Mutating a minibinder against a bacterial nucleotidyltransferase domain

The target was a bacterial protein containing a nucleotidyltransferase domain. Its site consisted mainly of loops, with a proline-containing hydrophobic stretch bordered by charged side chains. The starting design, a 79-residue minibinder, faced it with the first two of its three helices. All structures and binding outcomes reported here were predicted by computer, not measured.

Target sequence: MAHGIQPGDIRYIINTLAKFPEVEKASIFGSRALGNFKKGSDIDLALHGDKVNFTTIAHVKDLLQEDSPMPYLFDVVDYTHCQSEELKNHIDQFGQTIYTK

Starting binder sequence: DRLFRRGRAELAQLHPYLERMARRARSARRKELLAEYYAVARQLRELLKTIDDDDPDDEREFDRLVQRMIDLVREFFAQ

Each round mutated the incumbent, the best design up to that point, and was judged against it.

1. L to M at position 11, L to F at 18 and R to F at 42 basically pushed predicted binding far downward. In helix 1, binder L11 had rested on target P71 and L18 had grazed target E66 and D67; in helix 2, R42 had formed a salt bridge with E66. Phenylalanine cannot supply that charge, but the variant could not be placed reliably, leaving the cause uncertain.

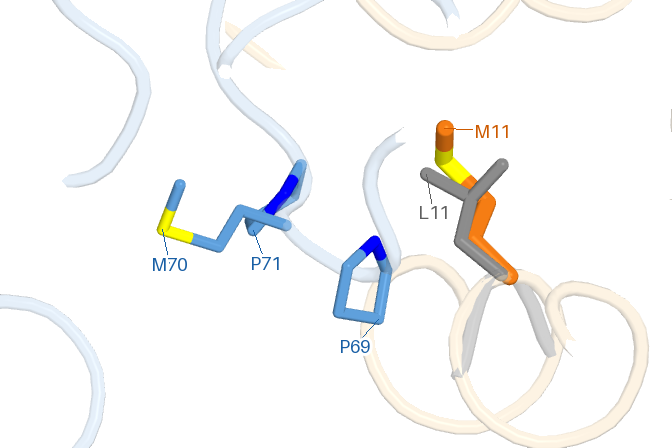
L to M at position 11, overlaid on the incumbent's pose near target P69, M70 and P71, with the old side chain gray, the new one orange and target residues blue. Only one of the repeated predictions is pictured each time, with dashes for its possible hydrogen bonds; the text goes by what most predictions agree on, which may be fewer bonds.

2. For F to G at position 4 with H to Q at 15, predicted affinity was severely compromised. Both lay in helix 1, where F4 had covered target K39, G40 and P71, and H15 had met target S68 and P69. No dependable complex emerged. Glycine removes the ring and favors helices poorly, which may have contributed.

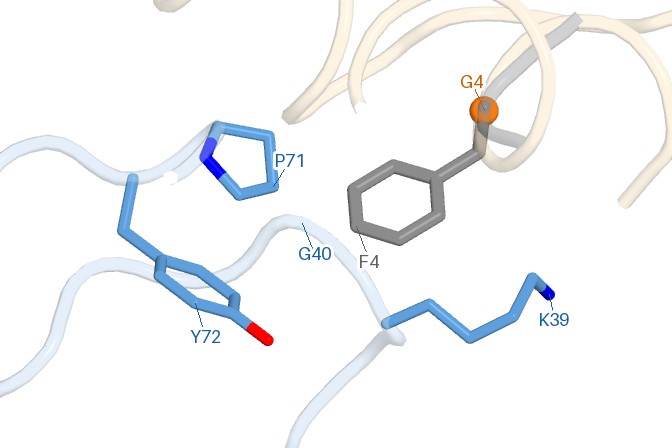
F to G at position 4, overlaid on the incumbent's pose near target K39, G40 and P71.

3. The variant with R to Y at position 45 and E to L at 46 lost much of its predicted affinity. From helix 2, R45 had hydrogen-bonded to the backbone of target Q65, S68 and M70 while lying against P71, Y72 and L73; binder E46 had also touched L73. The new binding mode was unresolved, but tyrosine could hardly reproduce arginine's spread of hydrogen-bond donors.

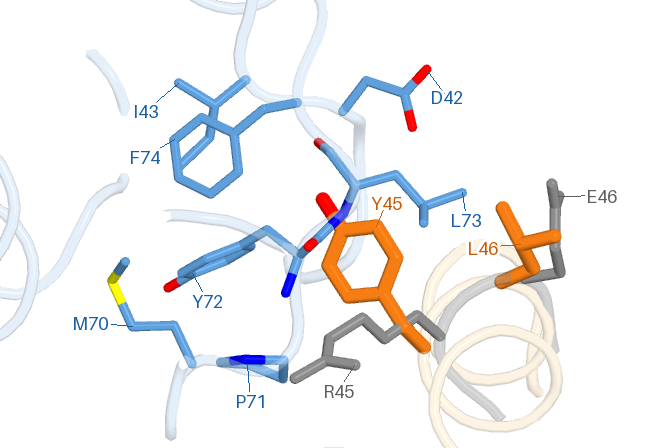
R to Y at position 45 and E to L at 46, overlaid on the incumbent's pose near target M70 to L73.

4. L to M at position 11 and Y to W at 38 yielded a looser predicted binder. M11 preserved the packing on target P71. In helix 2, Y38 had leaned on target E66 and D67 and hydrogen-bonded to D67, whereas W38 only skimmed E66. Binder R8 also lost its hydrogen bonds to target Q6 and Y72, so the cost may have arisen away from the mutated positions.

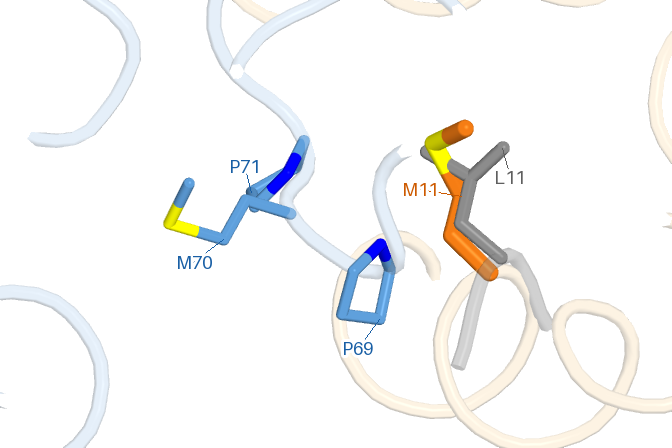
L to M at position 11, beside target P69, M70 and P71.

5. Looking at R to K at position 45, E to K at 46 and L to Q at 48, the computed verdict was strongly unfavorable. No trustworthy arrangement was found for this helix 2 variant. Lysine retained the charge of R45 but lacked its branched head for bridging the target's backbone oxygens. The charge reversal at 46 could also have mattered, as could the loss of L48, which had lightly contacted target G40 and P71.

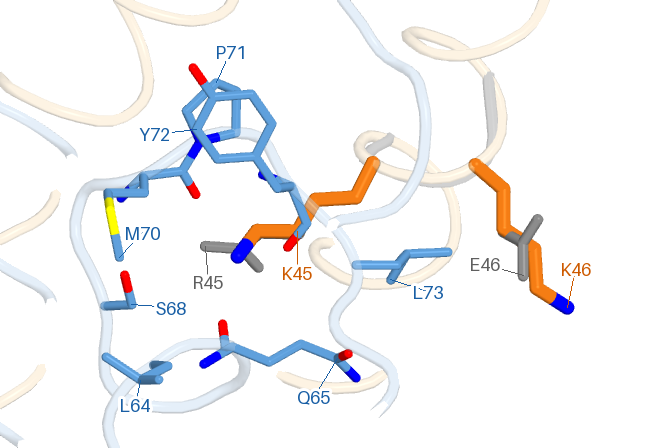
R to K at position 45 and E to K at 46, overlaid on the incumbent's pose near target Q65, S68 and M70 to L73.

6. Introducing R to V at position 8 and K to R at 49 greatly decreased predicted affinity. From helix 1, R8 had paired with target D9, hydrogen-bonded to Q6 and Y72, and packed against Q6 and P71. From helix 2, K49 had paired with target D42 and touched G40 and L73. The variant's placement was uncertain, although valine lacks both the reach and charge of R8.

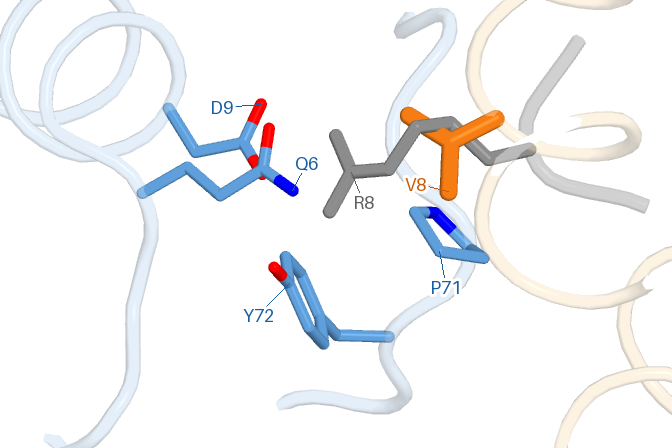
R to V at position 8, beside target Q6, D9, P71 and Y72.

7. Together, L to M at position 11, R to F at 42 and K to R at 49 drove predicted binding steeply downward, without a credible complex. As in round 1, phenylalanine removed the charge facing target E66. Arginine at 49 could in principle still pair with target D42, but its effect was not separable.

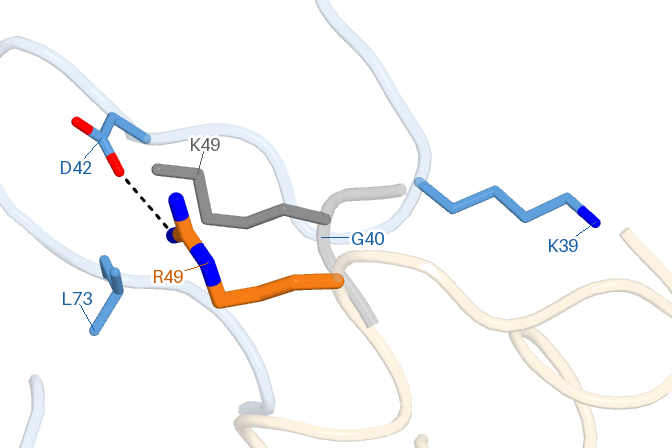
K to R at position 49, beside target K39, G40, D42 and L73.

8. With Y to M at position 38, R to A at 45 and E to M at 46, predicted affinity was heavily compromised. The binder could not be positioned with confidence. These nonpolar side chains could form none of the earlier hydrogen bonds to target D67 or the loop backbone, and alanine probably left a gap over target P71 to L73.

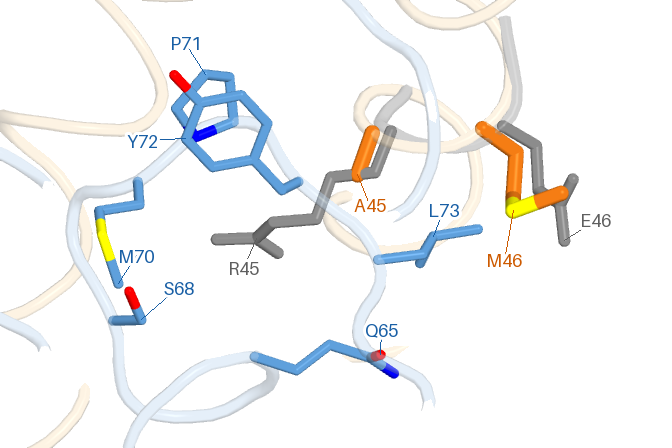
R to A at position 45 and E to M at 46, overlaid on the incumbent's pose near target Q65, S68 and M70 to L73.

9. The variant carrying R to A at position 8 and L to I at 48 suffered a large predicted loss of affinity and had no reliable placement. Isoleucine was a conservative replacement at a marginal contact, so removing the arginine that reached target Q6, D9 and Y72 seemed the likelier cause.

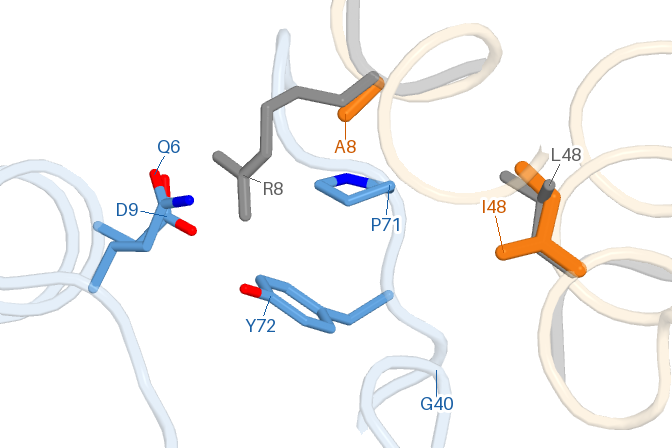
R to A at position 8 and L to I at 48, overlaid on the incumbent's pose near target Q6, D9, G40, P71 and Y72.

10. D to Q at position 1, R to N at 8 and R to A at 42 yielded a far looser predicted binder. Binder D1, in the N-terminal loop, had paired with target K39, while the arginines had paired with target D9 and E66. Neutralizing them plausibly weakened the charge complementarity, though no convincing structure was available to confirm this.

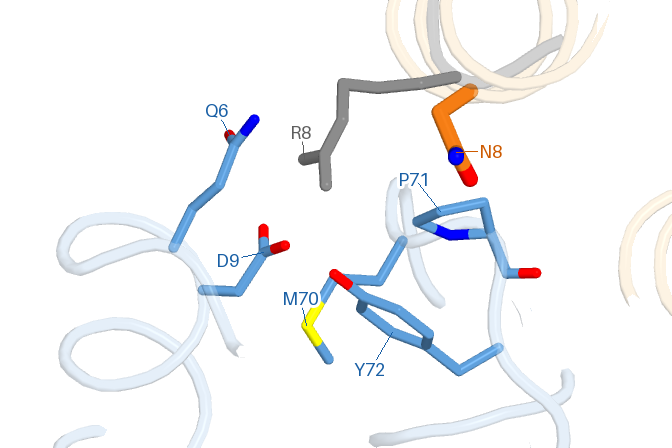
R to N at position 8, overlaid on the incumbent's pose near target Q6, D9, P71 and Y72.

11. For A to K at position 22, Y to K at 38 and R to A at 74, the computed verdict was neutral. In helix 1, A22 had made no steady contact, but K22 formed a salt bridge with target D67. This may have offset the lost tyrosine, since the lysine at 38 only brushed target E66 and D67. Binder R8 stopped packing on target Q6, and position 74, in helix 3, stayed clear of the interface. The starting design remained the incumbent.

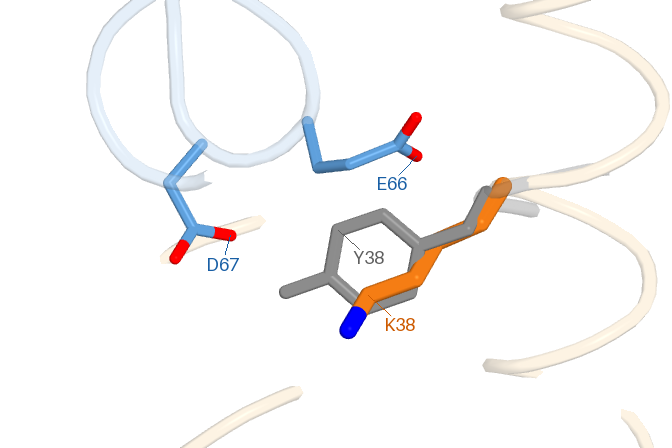
Y to K at position 38, beside target E66 and D67.

12. Introducing A to R at position 22 and T to D at 50 increased predicted affinity. Neither original residue had engaged the target consistently. R22 now lay against target D67 and formed a salt bridge with it, while D50, in the loop after helix 2, met target K38. Both placed a complementary charge at the rim, and either could have helped. Both were carried forward.

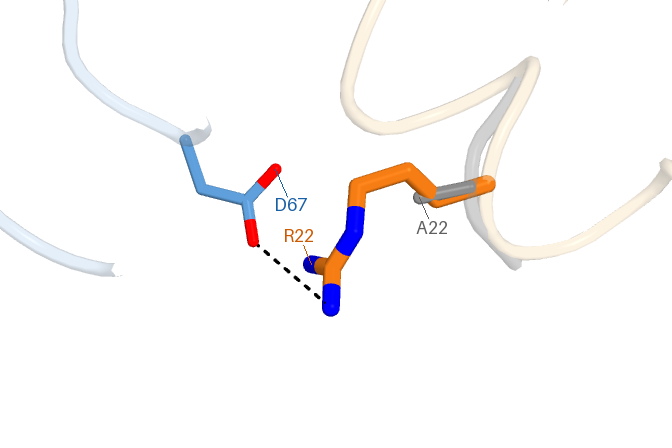
A to R at position 22, beside target D67.

13. R to K at position 8, A to F at 12 and L to V at 18 pushed predicted binding downward. K8 kept the salt bridge to target D9 and the packing on P71, but lost the hydrogen bonds to Q6 and Y72, suggesting that charge alone was insufficient. F12, like the alanine, scarcely reached target P69, and V18 made no steady contact.

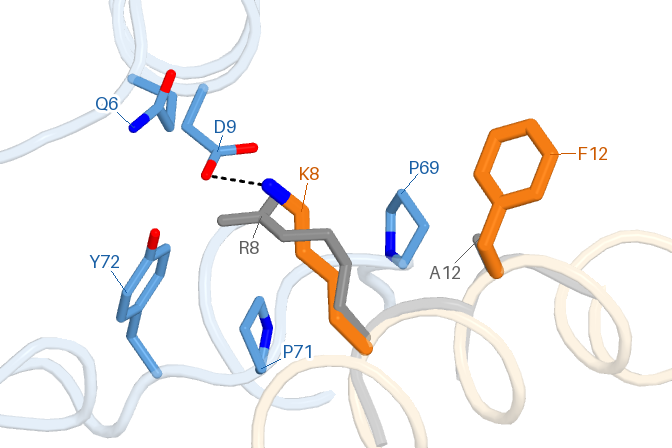
R to K at position 8 and A to F at 12, beside target Q6, D9, P69, P71 and Y72.

14. After R to Y at position 8 and H to L at 15, predicted affinity was sharply compromised. Y8 hydrogen-bonded to target D9 and packed against D9 and P69 to P71, but gave up the salt bridge and the bonds to Q6 and Y72. L15 touched target D67 to P69, as histidine had. Broader packing apparently could not replace the polar chemistry.

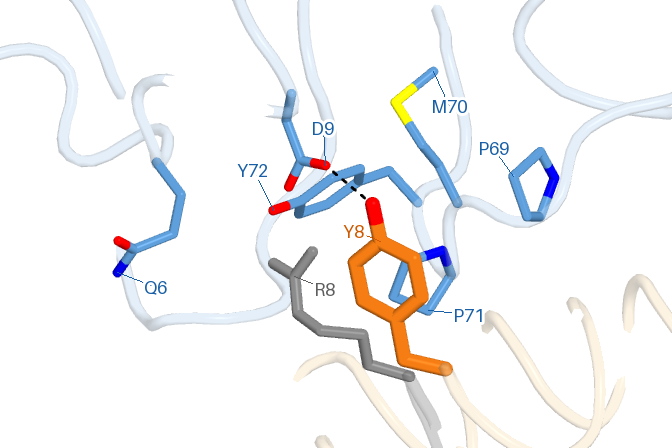
R to Y at position 8, beside target Q6, D9 and P69 to Y72.

15. The variant with R to H at position 42 and L to H at 48 lost a great deal of predicted affinity. H42, shorter and mostly uncharged, touched target L73 instead of pairing with E66; H48 remained marginal. Binder R8 lost its bond to target Y72, and R45 its packing on target Q65. A new salt bridge between binder D50 and target K38 evidently did not compensate.

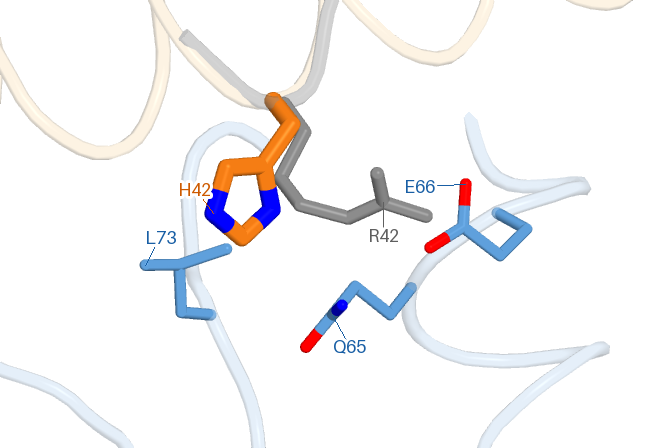
R to H at position 42, beside target Q65, E66 and L73.

16. L to V at position 18, E to R at 19 and Y to Q at 38 yielded a tighter predicted binder. V18 and Q38 only grazed target E66, and R19, in helix 1, grazed D67, where glutamate had made no steady contact. Binder H15 gained hydrogen bonds to target D67 and the backbone of D67 and S68, while R22 lost its salt bridge to D67 and R45 its packing on target Q65. Room left by the tyrosine, or a more positive surface facing the acidic target, might explain the gain. All three mutations were kept.

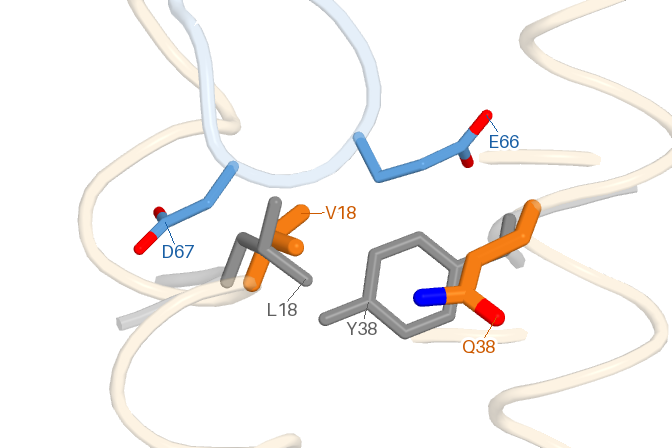
Y to Q at position 38 and L to V at 18, beside target E66 and D67.

The round 16 variant was the best overall, combining the mutations of rounds 12 and 16. Its interface was modelled with confidence, and its predicted binding surpassed that of the starting design.

Final binder sequence: DRLFRRGRAELAQLHPYVRRMRRRARSARRKELLAEYQAVARQLRELLKDIDDDDPDDEREFDRLVQRMIDLVREFFAQ

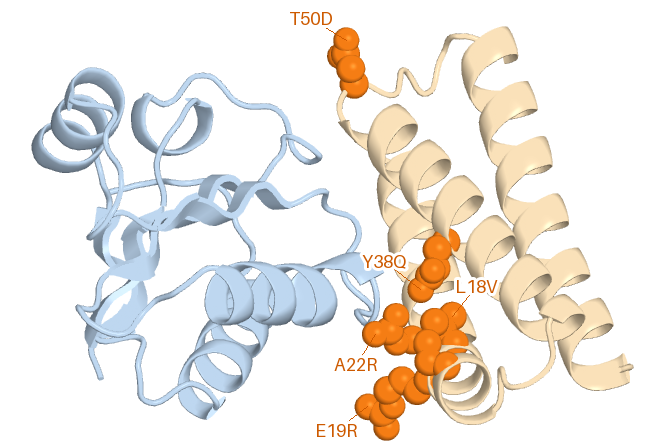
The final complex, with the target pale blue, the binder pale orange and side chains differing from the start as orange spheres.

Although no mutation was tested alone, the predictions favored long, positive binder side chains around the target's Q65 to L73 segment: arginine at 45 for the loop backbone, at 8 for Q6, D9 and Y72, and at 42 for E66, with lysine at 49 for D42. Binder F4 and L11 supplied hydrophobic cover for target P71, binder E46 packed on target L73, and binder H15 offered hydrogen bonds to target D67 and S68. At the rim, the favored design matched charges, pairing binder R22 with target D62, and binder D1 and D50 with target K39 and K38, respectively. Position 38 did not need an aromatic ring. The changes to avoid were replacements of arginine at 8, 42 or 45: every variant containing one was predicted to bind less well, even when lysine preserved the charge at 8 or 45.